The starting design was a 93-residue helical minibinder, modelled against a winged helix-turn-helix transcriptional regulator from Haloferacales.

Starting binder: SEEFKKYRPIVLILMSKVLGEEGKLKEMAKELKKGIKYLKKQIEKVKDKEIKKELEKLVKDLEKELKEAKEGKYEFDLKKMKEHFEILMKLAN

Target: MLEPRQLNEADREILDELHEGRASPSYLSEQTGVEQTYINQRLRRLDEHGHVDNLARGLWELVDDPRDADGAGDEDDVEELKRHVRAAGEAIEEQDVDALRRHVRAAYEVISDE

The predicted pose of the binder on its target:
Amino acid sequence: MLEPRQLNEADREILDELHEGRASPSYLSEQTGVEQTYINQRLRRLDEHGHVDNLARGLWELVDDPRDADGAGDEDDVEELKRHVRAAGEAIEEQDVDALRRHVRAAYEVISDE
Amino acid sequence: SEEFKKYRPIVLILMSKVLGEEGKLKEMAKELKKGIKYLKKQIEKVKDKEIKKELEKLVKDLEKELKEAKEGKYEFDLKKMKEHFEILMKLAN
């Protein structure tokens, strides 16, 4: 699975177009201004990592956008949760209720993106 | 991820106690009920028998707090929150 920082601008444009619906490489080339040979190269890389799927020859569908919190940022979400939960624990030790509320609410926002 | 699933009940239970401190007992009850549901699922996966027993005892304490929240009788106690937090973190460690 690719991480968001491993995506170049062409990848991001392809994924944006596939959010609108299934698309052919020629359509993606027209909409993005990227050469079709390169579009095919990026689609195959995205396919290898499970982010898009070839439904039929010449038609591609979005499966799992690596930029989405559940698919792309799951490890980052877990690290964010750990930071806020640790900070909440420190706030409890310091009897700092304002800090406790702040960090717990931040962690809650991370889990609520589902 | 399995690690995300371990943290979900921890955060929901902590949030319920924050809501209880704010006097929002209906909202507390909603989040606490959800947190207990997820916690019970994670307890089924715990292999250490002593940690499992501790977590099951925590569930009983939390179910009592849920009843108190529904009846409008919950009072926030930071010392008890600390004790519950320490037990909850055994799920993630």

The binder laid its first and fourth helices against the target's C-terminal helices. On helix 1, F4, Y7, V11, L12, L14 and M15 covered a largely nonpolar patch that included target V78, L81, V85, V104, Y108 and I111, while binder E21 and E22 formed salt bridges with nearby target arginines. On helix 4, L78, M81, K82 and F85 gathered around target I92. All structures and changes in binding described here came from computation, and none was measured.

The first variant carried V11Y in binder helix 1, where the valine had nestled against target A107, Y108 and I111. The result was a predicted loss. The variant could not be placed reliably on the target, so the reason had to be inferred: tyrosine was probably too large for the space. The starting design remained the template, the best design so far and the basis for the next variant.

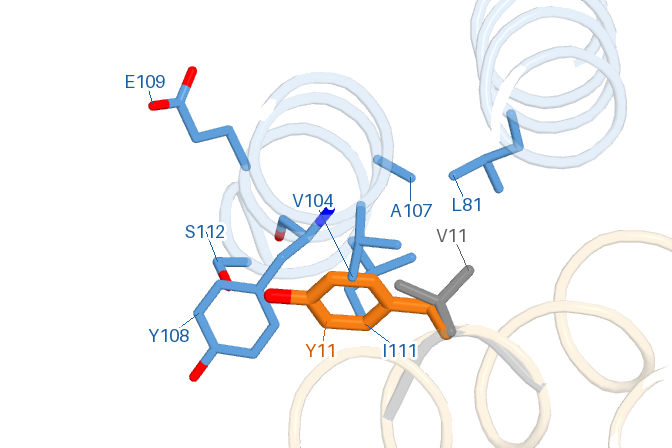
Binder V11Y near target A107, Y108 and I111, with the old side chain in gray, the new one in orange and target residues in blue. Only one of the repeated predictions is pictured each time, with dashes for its possible hydrogen bonds; some don't hold up in repeat predictions, and the text doesn't count them.

V11F put phenylalanine in place of the same valine beside target A107, Y108 and I111. This too was predicted to be harmful, and it gave no dependable binding geometry. Since the ring fared poorly with or without a hydroxyl, bulk seemed a likelier problem than polarity.

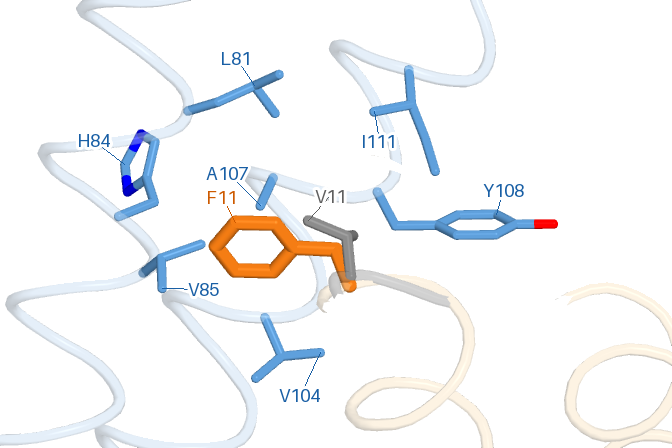
Binder V11F among target L81, V104, A107, Y108 and I111.

Binder Y7, whose ring lay against target K82 and V85, was changed in Y7D. The replacement was predicted to be damaging, and the new contacts were uncertain. Aspartate could in principle pair with the lysine, but it probably left the valine uncovered and brought a charge to a nonpolar surface.

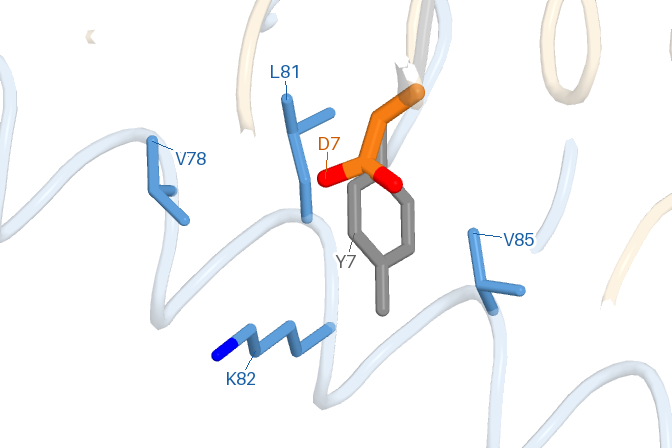
Binder Y7D beside target L81, K82 and V85.

The next variant combined E3A, V11A, L78F and F85V. Binder E3 had touched target V78 and formed a salt bridge with target K82, and V11 had faced target A107, Y108 and I111. On helix 4, L78 had met target I92 and Q95, and F85 had covered target V85, G89 and I92. Together they gave a predicted loss. No trustworthy complex emerged. Shrinking three interface side chains may have removed too much packing, though no single replacement could be blamed.

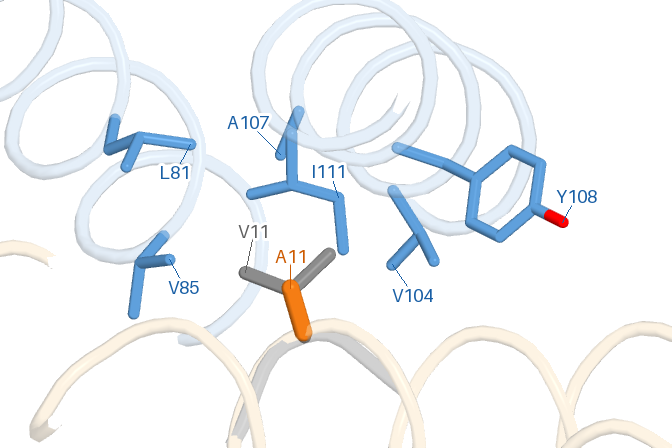
Binder V11A facing target A107, Y108 and I111.

M15Y replaced a helix 1 methionine that had rested on target V104, R105 and Y108. It brought a predicted gain, and this variant became the template. The tyrosine lay against target V104 and Y108, while elsewhere binder M81 lost touch with target I92. A broad, rigid ring may have covered this patch better than a flexible chain, although the contacts alone did not explain the gain.

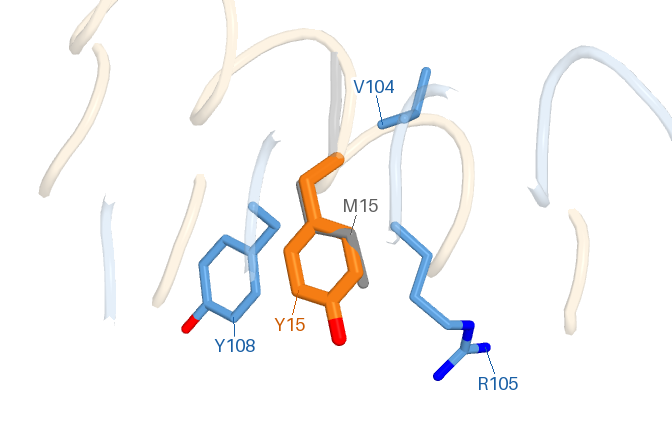
Binder M15Y against target V104, R105 and Y108.

V11Y, Y15L, V18M and K45E were then made together. Binder V11 had sat by target A107, Y108 and I111, Y15 by target V104 and Y108, and V18 by target R101 and V104. K45, in helix 2, had no lasting partner. A large loss was predicted, with no reliable placement on the target. The set repeated the unfavorable V11Y and removed the newly gained ring, and both plausibly contributed.

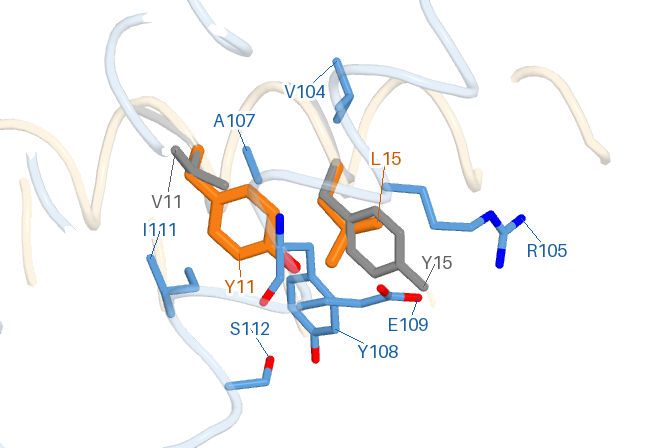
Binder V11Y and Y15L near target V104, A107, Y108 and I111.

Another variant carried S1V, V11I, L14A and E86Y. Binder S1 had grazed target V78, V11 had filled its niche by target A107, L14 had touched target V104, and E86 had sat near the like-charged target E93. The combination was predicted to be harmful. Its binding mode was unresolved, but any relief of repulsion may have been outweighed by lost packing at position 14 or crowding at position 11.

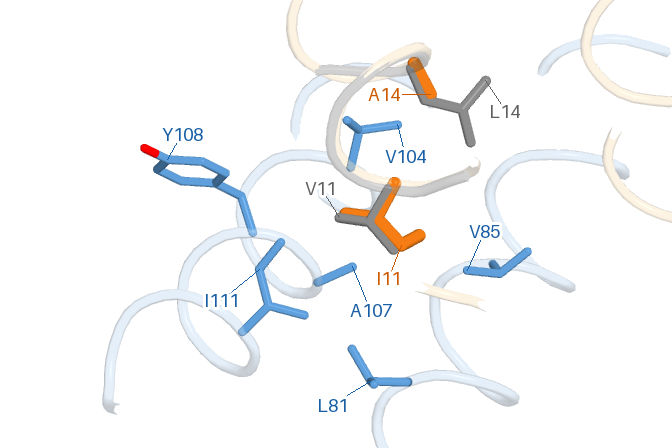
Binder V11I and L14A near target V104, A107 and I111.

E3A, F4V, R8Y and M81E came next. Binder E3 had met target V78 and K82, and F4 had leaned on target V78, L81 and I111. R8 had brushed target I111 and E114, and M81 had contacted target L100. This set was predicted to be severely damaging and yielded no credible complex. A smaller side chain at position 4 and a charge facing a leucine were both possible causes.

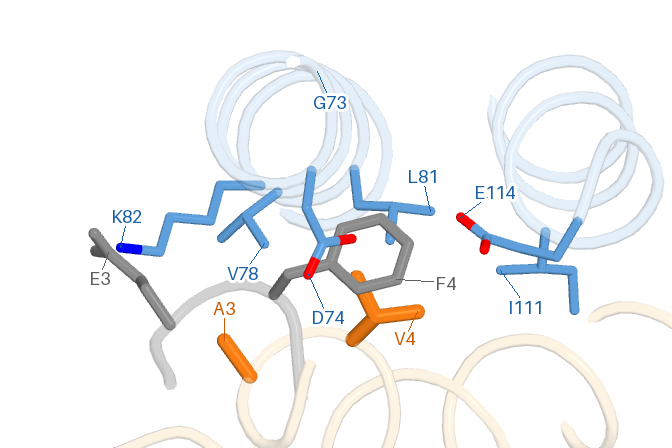
Binder F4V and E3A beside target V78, L81, K82 and I111.

In the variant with E2I, P9A, K49E and F85Y, only binder F85 had been in steady contact, lying across target V85, G89 and I92. The outcome was a large predicted gain, and all four replacements joined Y15 in the template. Y85 kept the ring's contacts and added a hydrogen bond to the backbone of target V85. Binder I2, A9 and E49 stayed off the interface, but Y7 now reached target L81 and R8 settled against target I111. The hydrogen bond may have anchored helix 4, and removing a proline may have steadied helix 1, but these effects were not separated.

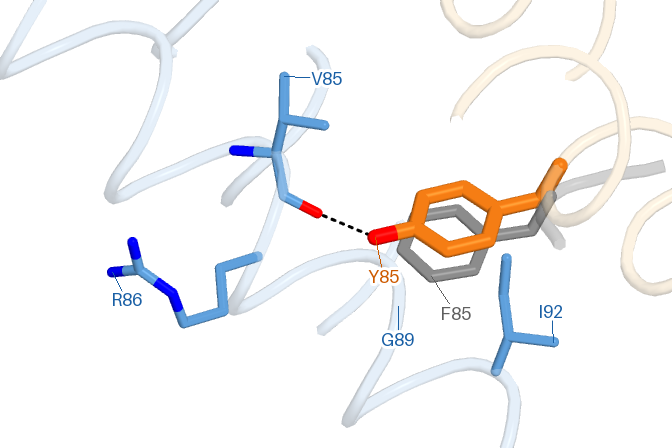
Binder F85Y against target V85, G89 and I92.

E3Q, Y7D, E22Y and F76Y were applied to this template. Here binder E3 had touched target V78, and Y7 had spanned target L81, K82 and V85. E22 had paired with target R101 and R105, and the loop residue F76 had just reached target L100. The predicted loss was large, and the binder's position could not be established. Y7D had already been unfavorable alone, and giving up the salt bridges probably added to the cost.

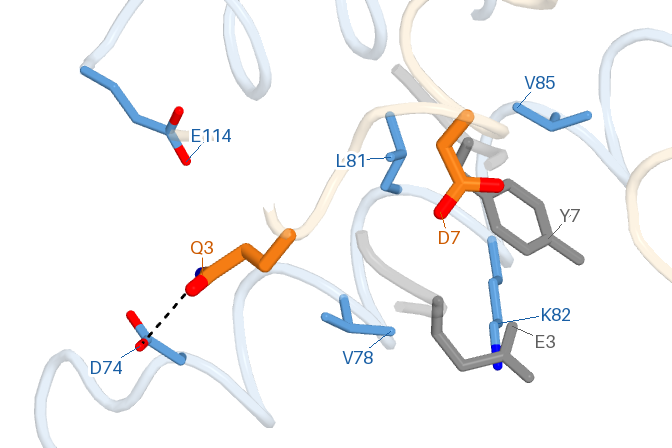
Binder Y7D and E3Q near target V78, L81, K82 and V85.

Y85L changed only the binder tyrosine that covered target V85, G89 and I92 and bonded to the target backbone. It was predicted to be very harmful. Leucine made no hydrogen bond and only skimmed those residues, and new contacts from binder M81 and K82 to target I92 and E93, respectively, did not compensate. The site appeared to need the ring's reach, its hydroxyl or both, perhaps because glycine leaves a hollow in the target helix.

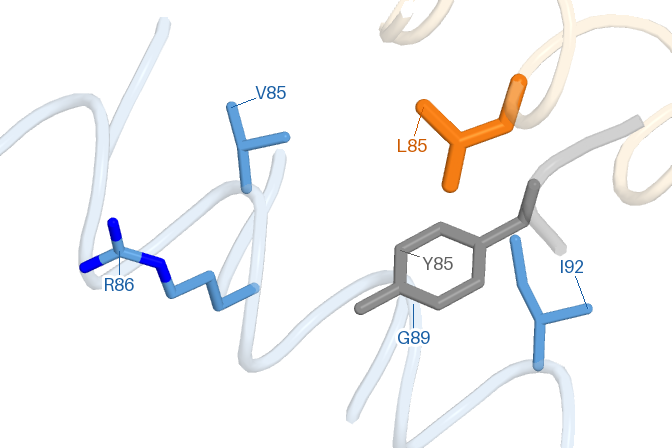
Binder Y85L facing target V85, G89 and I92.

The following variant held L12W, Y15W, K82L and M89I. Binder L12 had touched target Y108 and I111, and Y15 in this template met target V104, R105 and Y108. Binder K82 had lain on target I92 and paired with target E93, while M89 had contacted target V85. A large predicted loss followed. Both tryptophans kept their predecessors' partners, but binder E31 lost its hydrogen bond and packing with target Y108. L82 could not form the salt bridge, and I89 scarcely reached target V85. The bulky rings may have displaced E31, though the helix 4 changes could have mattered as much.

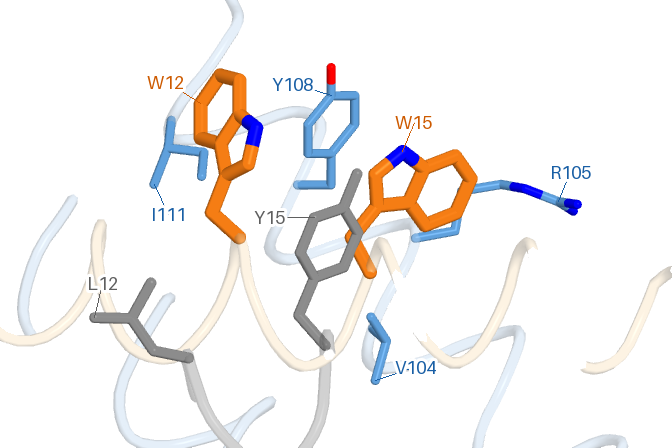
Binder Y15W and L12W around target V104, R105, Y108 and I111.

A9S, Y15D, E22V and Y85L altered the noncontacting binder A9, the ring on target V104, R105 and Y108, the glutamate paired with target R101 and R105, and the tyrosine bonded to target V85. They were predicted to be highly damaging. D15 gained a salt bridge with target R105, but V22 lost both of the glutamate's, and L85 made only glancing contact. Y85L had been very costly alone, so the share of the other replacements was unclear.

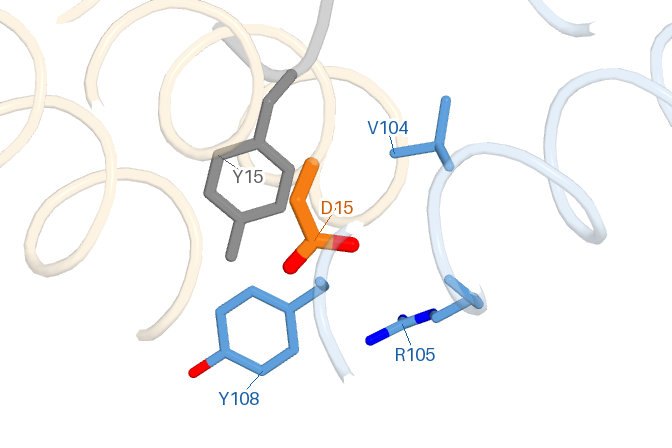
Binder Y15D beside target V104, R105 and Y108.

K5R exchanged a helix 1 lysine that had only brushed target H19. It was predicted to be tolerated, with essentially no change, and the template was kept. The arginine lay near the like-charged target R67, but this peripheral position probably contributed little with either side chain.

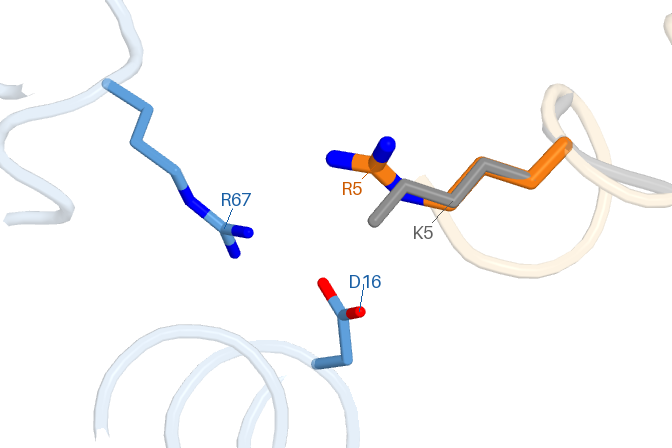
Binder K5R with target D16 and R67.

E3N, E31Q, Y38R and Y85M were combined next. Binder E3 had touched target V78, E31 in helix 2 had hydrogen-bonded to target Y108, Y38 had no regular partner, and Y85 had bonded to the target backbone. The prediction was a large loss. N3 and Q31 preserved their contacts and R38 stayed clear, but the binder shifted on the target. M85 lay on target V85, A88 and G89 without the hydrogen bond, and binder M81 took up contact with target I92. Losing the tyrosine was the likeliest cause, though it was not isolated here.

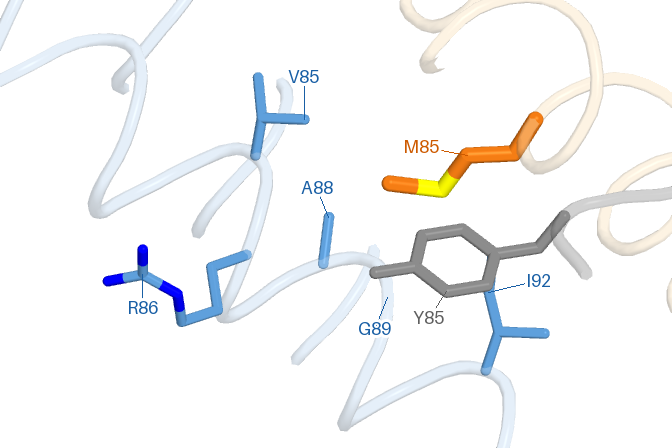
Binder Y85M near target V85, A88, G89 and I92.

A further variant carried Y15F, M81Q, Y85E and E86Y. Binder Y15 had covered target V104, R105 and Y108, M81 had met target L100, Y85 had spanned target V85, G89 and I92, and E86 had neighbored target E93. The set was predicted to be strongly harmful. F15 retained the ring's contacts, Q81 traded target L100 for I92, E85 touched only target I92, and Y86 found no stable partner. Polar side chains at positions 81 and 85 probably suited this nonpolar surface poorly.

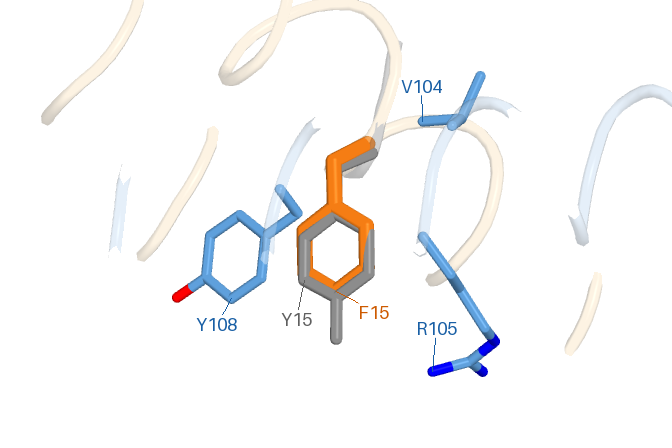
Binder Y15F against target V104, R105 and Y108.

E3F replaced the glutamate near the start of helix 1 that had rested on target V78. On its own it produced a large predicted loss. The phenylalanine hardly touched that valine, a small change that did not explain so large an effect. The glutamate's charge may have mattered, since acidic residues tend to stabilize the N-terminal end of a helix.

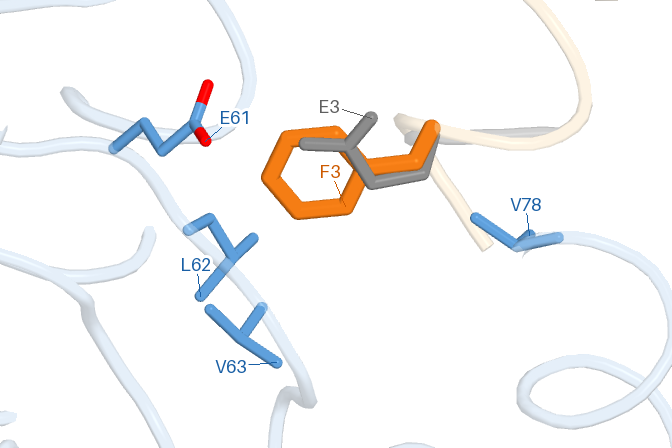
Binder E3F with target E61, L62, V63 and V78.

The best design overall carried M15Y together with E2I, P9A, K49E and F85Y, and showed a large predicted gain over the start.

Final binder: SIEFKKYRAIVLILYSKVLGEEGKLKEMAKELKKGIKYLKKQIEKVKDEEIKKELEKLVKDLEKELKEAKEGKYEFDLKKMKEHYEILMKLAN

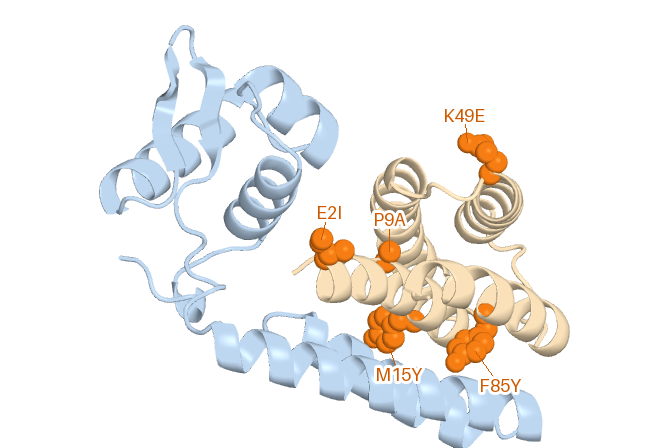
The whole final complex, with the target in pale blue, the binder in pale orange and side chains that differ from the start as orange spheres.

Against this target, the predictions favored a nonpolar face on binder helices 1 and 4, anchored by tyrosines: Y85 across target G89 and I92 with a hydrogen bond to the backbone of target V85, Y15 on target V104 and Y108, and Y7 on target L81, K82 and V85. They also favored a compact valine at binder position 11 and glutamate at position 3. The best design kept hydrophobic F4, L12, L14, M81 and M89, edged by polar links from binder E21 and E22 to the target arginines, binder E31 to target Y108, and binder K82 to target E93, although none of these was tested alone. The predictions argued against aromatic rings at positions 3 and 11, aspartate at position 7, and giving up the aromatic ring at position 85.